Substitutions in a minibinder against the MGS-like domain of carbamoyl phosphate synthase

The target was the MGS-like domain of the carbamoyl phosphate synthase large chain from Haemophilus ducreyi.

Target sequence: ERIPSTGKVFLSIADEDKPQIIRVAQYLQAEGYGLCATIGTAQYLRENGVGVQIINKVREGRPNIVDSIKNNEIAMIINTVNNLPESIKEAQEIRRNALKLHIPTYTTLAAAEAISEAVRHINKYDVNALQQLHLSSALA

Starting binder sequence: ETAFQKLAKIQNTFVEMTKKANAAEKKIIMAAMGEVLLNLREILAVDEGEDGGTPAWQAGKKFVKEQTAIYEKLLKESQ

The two are predicted to dock like this:
């Protein structure tokens, strides 16, 4: 049994990190997540064979990533930023909205790689103990 | 099932995975553990105003405290 994957993974990746995000995106897609990304990240992913929906940045018009967060369309956020103030400010706004809805945010390449690998490992394991815990939580 | 409960199950799974992981795999898992702990702490902080003091919120705080200790022990072992 797999960890539930509802909603999409939002990707917004700094240019220097983009080459490494291909594998992360591929792993998450293989585990059943849909993908959405800001236009620069989406173009890079598509050019490298990864299907992805384009979504607007906060200031690029609506509907944007904050709207999708508020509509419960996002399961996970991977957002690496450069040191530019505008990029940092946008990332903080995305994170603030995500936290209100308890959507996890991963902000470094290392963490993004780790979570994609960990999800793959979880889905490959016999999870009888996890299934029993999950059922107990549902009944409580 | 709450988002906190889902993240908590993921964190417990990561702890179990570290027991079988080689050094390189453990490093990857621990990076994810650190970010999950940060997300759990922030969820509790956002919820404190309305849910602070409830048994569920306090159980969450206890869980995070326990998992932080496990994470810090793993960090020391990897150094």
């Amino acid at each position: 049994e797999r960890i539930p994957s509802t909603g999409k993974v939002f990707l917004s990746i700094a240019d220097e990190d983009k080459p490494q995000i291909i594998r992360v995106a591929q792993y998450l897609q293989a585990e059943g997540y849909g993908l959405c990304a800001t236009i620069g990240t989406a173009q890079y992913l598509r050019e490298n064979g990864v299907g992805v929906q384009i979504i607007n940045k906060v200031r690029e018009g609506r509907p944007n990533i904050v709207d999708s967060i508020k509509n419960n369309e996002i399961a996970m956020i991977i957002n690496t930023v450069n040191n530019l103030p505008e990029s940092i400010k946008e990332a903080q706004e995305i994170r603030r909205n995500a936290l209100k809805l308890h959507i996890p945010t991963y902000t470094t390449l290392a963490a993004a790689e780790a979570i994609s690998e960990a999800v793959r490992h979880i889905n490959k394991y016999d999870v009888n103990a996890l299934q029993q815990l999950h059922l107990s939580s549902a009944l409580a | 099932e709450t988002a906190f409960q889902k993240l908590a199950k993921i964190q417990n799974t990561f702890v179990e995975m570290t027991k079988k992981a080689n050094a390189a795999e453990k490093k990857i898992i621990m990076a994810a553990m650190g970010e999950v702990l940060l997300n759990l702490r922030e969820i509790l902080a956002v919820d404190e105003g309305e849910d602070g003091g409830t048994p569920a919120w306090q159980a969450g705080k206890k869980f995070v405290k326990e998992q932080t200790a496990i994470y810090e022990k793993l960090l020391k072992e990897s150094q």

The structures and outcomes described here are computed views of the interface, not laboratory measurements.

1. Against the target, F14G made for a far worse predicted binder than the starting design, which served as the first reference. Phe14, in the binder's first helix, had rested against Ile115 and Ala118 on a target helix. With glycine there, the binder could not be placed reliably. Glycine has no side chain to cover a nonpolar surface and also tends to destabilize helices, so either effect could have contributed. The starting design remained the reference.

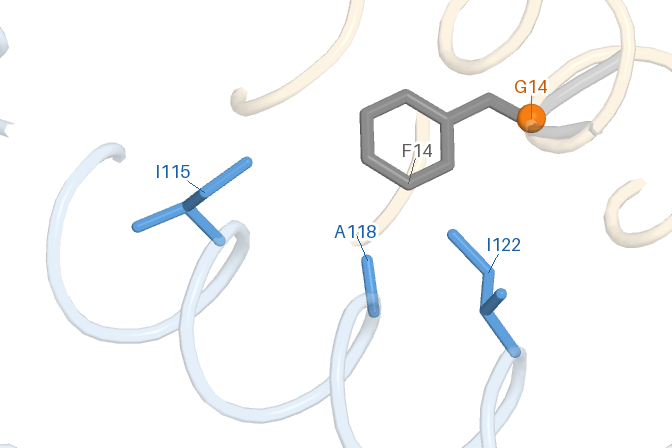
F14G overlaid on the earlier design's pose, with the old side chain in gray, the new residue in orange, and target Ile115, Ala118 and Ile122 in blue. The close-ups each come from a single predicted structure, whose polar contacts are dashed; the text counts only contacts that most of the models share.

2. On this prediction, L7I/I43Y would make binding weaker. Binder Leu7, in the first helix, had lain against target Pro104, and binder Ile43, in the second, against His102 of the same target loop. The mutant's position on the target was uncertain. Isoleucine branches closer to the backbone than leucine, and tyrosine adds bulk, so either substitution might have disturbed the fit around this loop. Their effects could not be separated, and neither was kept.

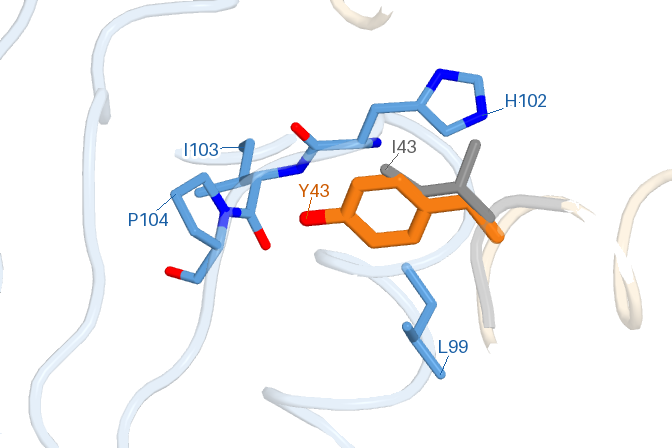
I43Y, shown with target Leu99, His102, Ile103 and Pro104.

3. When A32I was introduced into the reference, predicted binding was greatly weakened. Ala32, in the binder's second helix, had only grazed target Ala114, and the mutant gave no dependable model of the complex. A lightly contacting alanine does not always have room to grow. Here the branched isoleucine may have held the two proteins apart where they needed to approach closely. Alanine was retained.

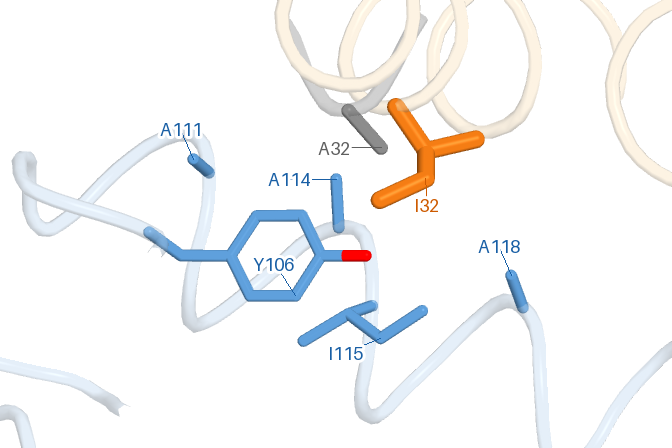
A32I among target Tyr106, Ala111, Ala114, Ile115 and Ala118.

4. N39L made for a much poorer binder in the prediction. Asn39, in the binder's second helix, had sat against target Pro104 and formed a hydrogen bond to the backbone of Thr105. No convincing bound arrangement emerged with leucine. Although similar in size, leucine has no polar group on its side chain, so it would probably leave that part of the target backbone without a partner. The substitution was dropped.

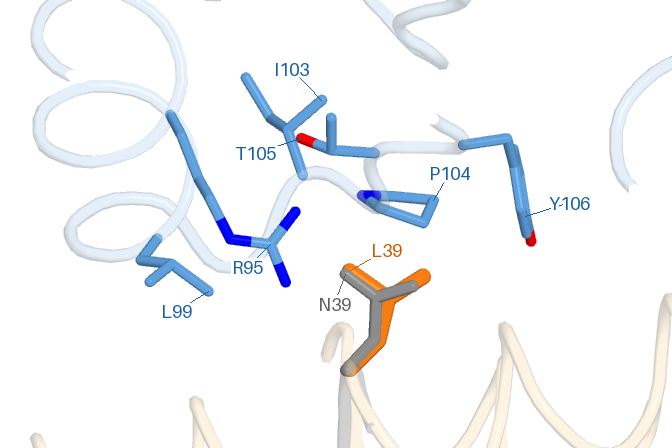
N39L overlaid on the earlier design's pose, with target Arg95, Leu99 and Ile103 through Tyr106.

5. By the computed comparison, V46Y would make binding stronger. Val46, in the binder's second helix, had scarcely reached target Leu99, whereas tyrosine lay against both Leu99 and Lys100. An aromatic ring can cover a leucine and the hydrocarbon stem of a lysine, which plausibly explains the gain. The binder also shifted, bringing its Met17 against target Ile122 and taking its Glu42 off target Leu99. This mutant became the reference.

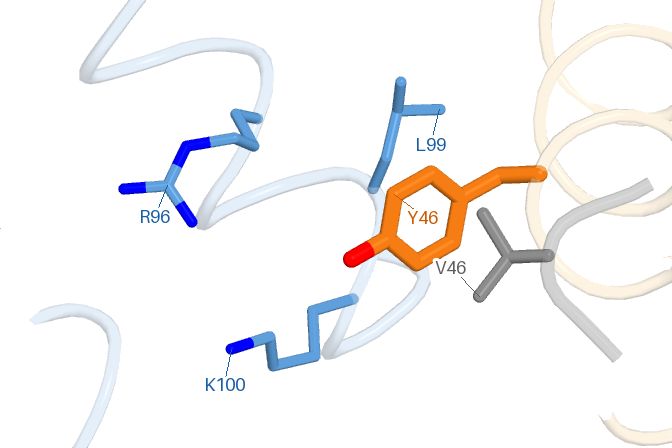
V46Y beside target Arg96, Leu99 and Lys100.

6. With D47L introduced into the new reference, modelled binding was sharply weakened. Asp47, in the binder's second helix, had formed a hydrogen bond with target His102, and the mutant could not be positioned with any certainty. A leucine side chain cannot make that bond and carries no charge, so it probably made a poor partner for the histidine. Aspartate stayed.

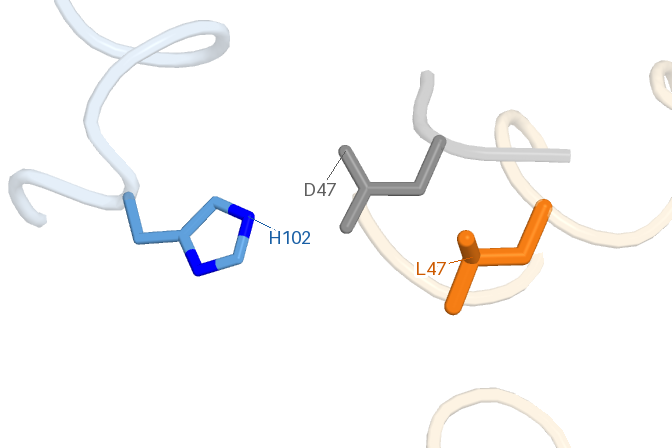
D47L overlaid on the earlier design's pose, next to target His102.

7. Against the target, A31W made for a far worse predicted binder. Ala31, in the binder's second helix, had just brushed target Ala114, while tryptophan pressed against both Ala110 and Ala114. The added contact did not explain the result. One possibility is that so large a ring fitted awkwardly against the shallow surface made by these alanines. The reference was unchanged.

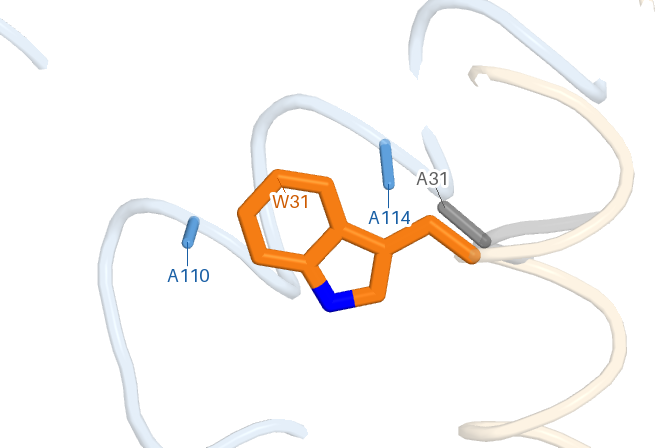
A31W with target Ala110 and Ala114.

8. On this prediction, D47H would make binding much weaker. Like the aspartate, binder His47 formed a hydrogen bond with target His102, and it also leaned against that residue. The binder moved, so that its Phe4, Thr13 and Phe14 met target Leu139, Ala118 and Ala114, respectively. Meanwhile its Phe14 and Met17 left target Ile122, and its Ile28 left target Glu117. Taken with D47L, this suggested that aspartate's charge or compact shape mattered beyond the hydrogen bond alone. Asp47 was kept.

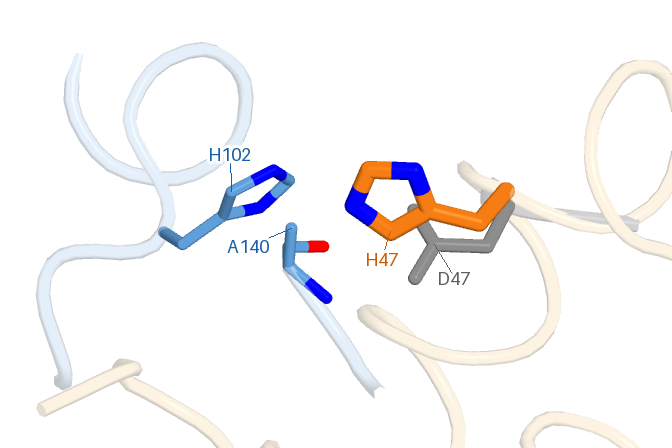
D47H with target His102 and Ala140, the old binder overlaid on the new pose.

9. When L38T was introduced into the reference, predicted binding improved. Leu38, in the binder's second helix, had made no consistent contact, and threonine only skimmed target Arg95. The binder resettled, with its Phe14 gaining target Ala114, its Met17 gaining Ala118 and its Ile28 gaining Ala110. Its Phe14 and Met17 lost target Ile122, and its Ile28 lost Glu117. Several of these changes had also accompanied D47H, so the contacts offered no clear explanation, although a small polar residue may suit a largely exposed position. L38T was carried forward with V46Y.

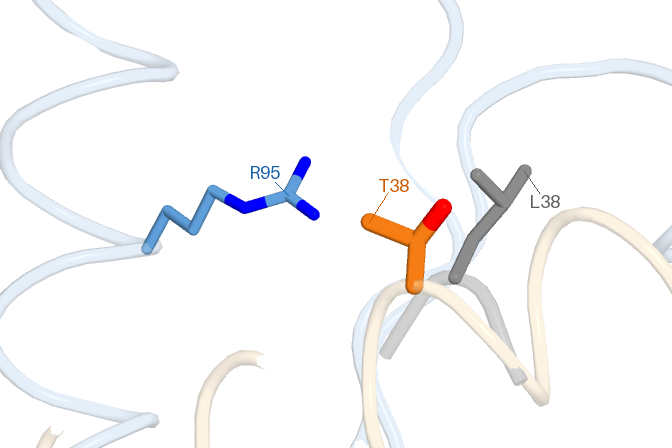
L38T near target Arg95.

10. Y46E made for a much worse binder as modelled. Binder Tyr46 had covered target Leu99 and Lys100, but glutamate kept only the Leu99 contact and formed no salt bridge with the lysine. A nearby opposite charge thus did not guarantee a pairing. Since tyrosine outperformed both valine and glutamate, this site appeared to favor a broad side chain spanning both target residues. Tyrosine stayed in the reference.

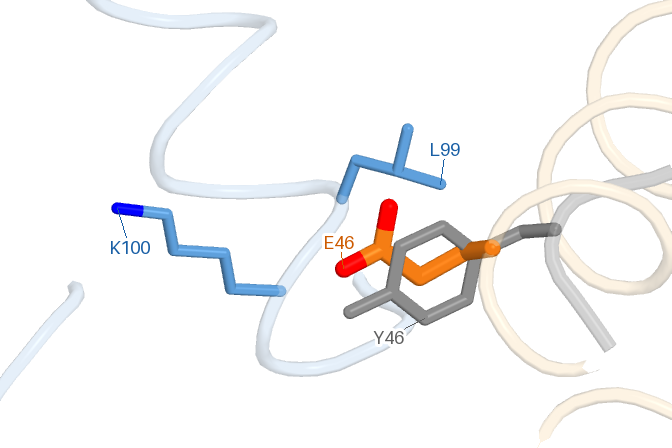
Y46E alongside target Leu99 and Lys100.

11. According to the prediction, E42Y would make binding far weaker. In the reference, Glu42 of the binder's second helix formed a salt bridge with target Arg95 and was again touching Leu99. Tyrosine preserved the leucine contact but lost the salt bridge. The charge pairing was therefore probably the glutamate's main contribution, and a neutral ring could not replace it. The mutant was set aside.

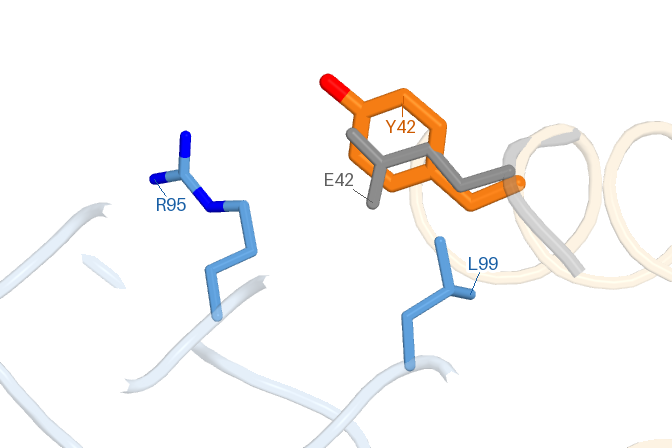
E42Y with target Arg95 and Leu99.

12. Introducing N39K into the reference greatly weakened computed binding. Binder Asn39 had contacted target Pro104 and bonded to the Thr105 backbone, whereas the lysine mutant had no trustworthy placement. Lysine can donate hydrogen bonds, but it is long, flexible and charged. Together with N39L, the result suggested that the target loop called for a short, neutral polar group at a particular distance. Asparagine was retained.

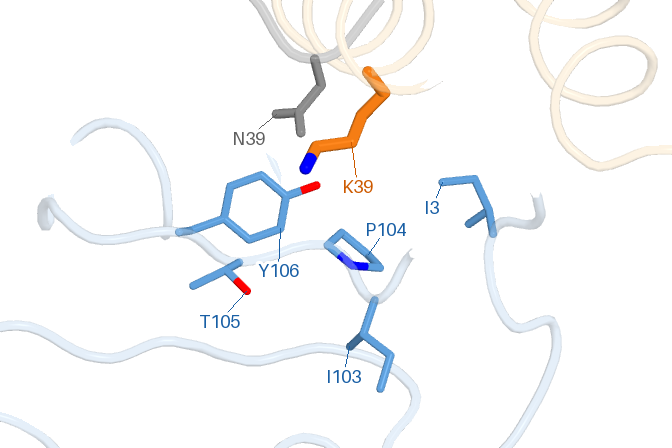
N39K with target Ile3 and Ile103 through Tyr106.

13. Against the target, K20T/I28K made for a far better predicted binder. Position 20, in the binder's first helix, had no persistent contact as either lysine or threonine. In its second helix, Ile28 had rested on target Ala110 and Ala114. Lys28 kept Ala110, gave up Ala114 and lay along target Glu113, forming a salt bridge with it. Lysine suits such a spot because its stem is nonpolar and its tip positive. The bridge was a plausible source of the gain, but neither substitution was tested alone. Both entered the reference.

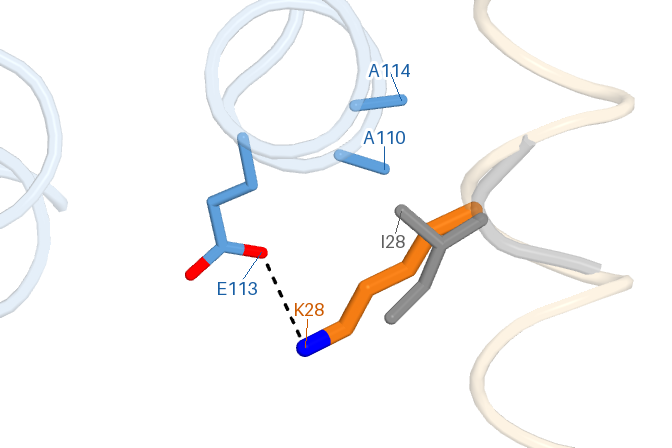
I28K beside target Ala110, Glu113 and Ala114.

14. On this prediction, L7R would make binding much weaker. Binder Arg7 kept the leucine's contact with target Pro104 and added a hydrogen bond to the His102 backbone. Binder Ile10, Glu35 and Val36 also gained contacts with target Ile115, Thr107 and Tyr106, respectively. However, binder Asn39 lost both its Pro104 contact and its bond to the Thr105 backbone. Given how poorly both Asn39 mutants had fared, that loss may have outweighed the additions. Leu7 was kept.

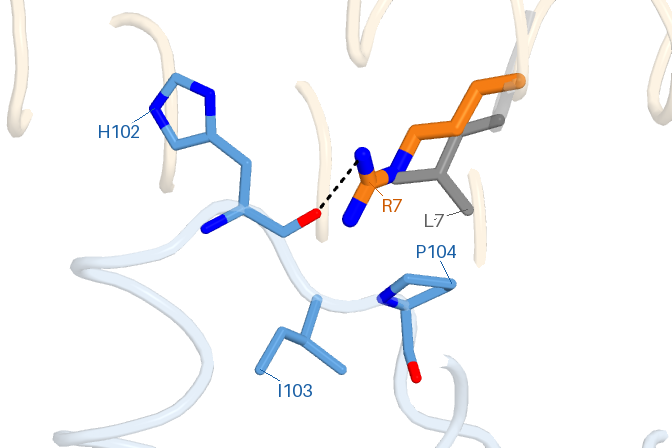
L7R with target His102, Ile103 and Pro104, the old binder overlaid on the new pose.

15. When F14L was introduced into the reference, modelled binding improved. Binder Phe14 had contacted target Ala114, Ile115 and Ala118. Leucine kept the alanines and released Ile115, which binder Ala32 now met. The smaller side chain may have let the helices nest more comfortably while still supplying the nonpolar surface that glycine had lacked. This mutant became the reference.

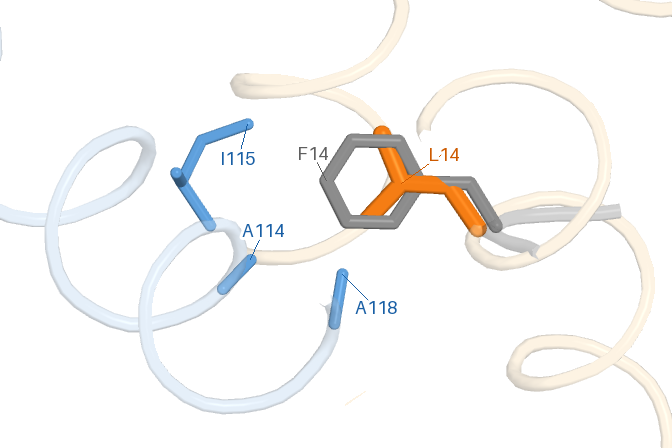
F14L with target Ala114, Ile115 and Ala118.

16. E35F made for a far poorer predicted binder. Glu35, in the binder's second helix, had lain against target Tyr106 and Ala111 while forming hydrogen bonds to the backbones and side chains of Thr107 and Thr108. Phenylalanine touched all these residues but made none of the bonds, probably covering polar groups without satisfying them. Binder Asn39 also lost its bond to target Thr105, binder Tyr46 traded target Leu99 for His102, and binder Ala31 gained target Ala111. Glutamate stayed.

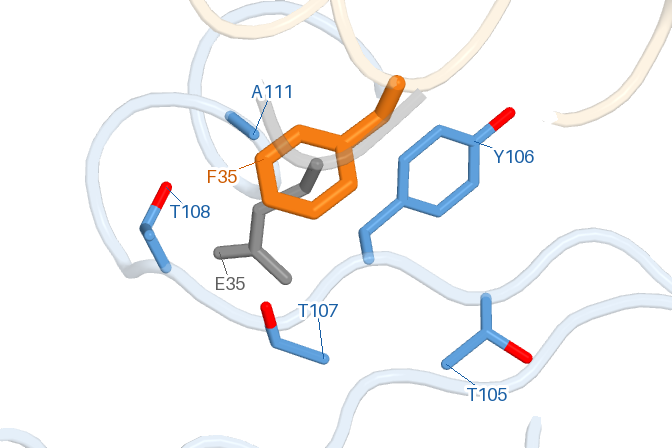
E35F among target Thr105, Tyr106, Thr107, Thr108 and Ala111.

17. By the computed comparison, L14K/I43R would make binding far weaker. Binder Leu14 had covered target Ala114 and Ala118, and binder Ile43 had rested against target His102. The mutant yielded no reliable bound structure. Both substitutions put a long, positively charged side chain where a nonpolar one had met the target, so either or both could have been responsible. Neither was carried forward.

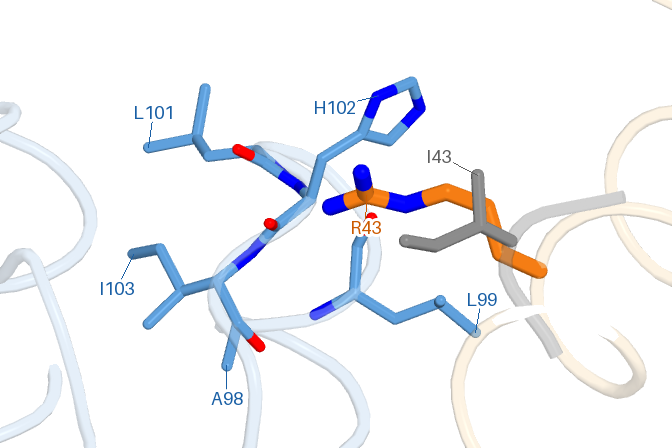
I43R overlaid on the earlier design's pose, with target Ala98, Leu99, Leu101, His102 and Ile103.

The best design overall was mutant 15, carrying F14L/K20T/I28K/L38T/V46Y relative to the start. It was predicted to bind far better than the starting design, and its interface was modelled with confidence.

Final binder sequence: ETAFQKLAKIQNTLVEMTKTANAAEKKKIMAAMGEVLTNLREILAYDEGEDGGTPAWQAGKKFVKEQTAIYEKLLKESQ

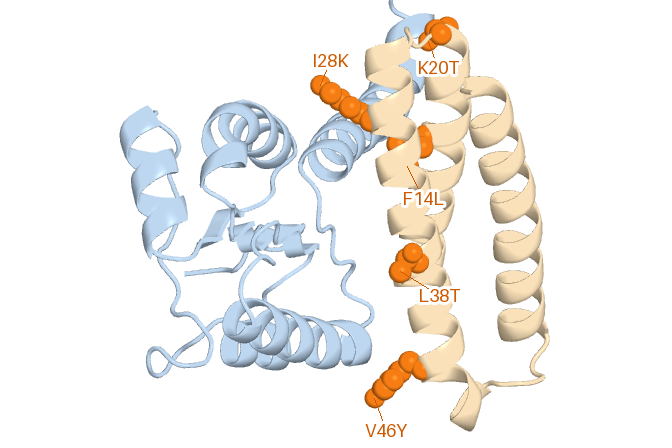
The whole final complex, with the target in pale blue, the binder in pale orange and the side chains that differ from the start as orange spheres.

The predictions favored a binder whose second helix supplied well-matched polar partners. Binder Glu35 bonded to target Thr107 and Thr108, Asn39 to the target's Thr105 backbone, Glu42 to target Arg95, and Asp47 to target His102. Every replacement tried at these positions was far worse, which argued for acidic side chains at 35, 42 and 47 and a short amide at 39.

Around these, the predictions favored a medium-sized nonpolar residue at binder position 14, facing target Ala114 and Ala118, and an aromatic ring at 46, across target Leu99 and Lys100. They also preferred threonine to leucine at binder position 38, and favored a lysine at 28 within reach of target Glu113, though this was tested only with K20T. Binder Leu7 and Ile43 were best left against target Pro104 and His102, with the evidence for Ile43 coming only from double mutants.

The predictions disfavored added bulk at binder Ala31 and Ala32, removal of the side chain at position 14, and trading hydrogen bonds or salt bridges for nonpolar contact. Extra contacts were a poor guide on their own, especially when they came at the expense of the binder's bonds to the target loop.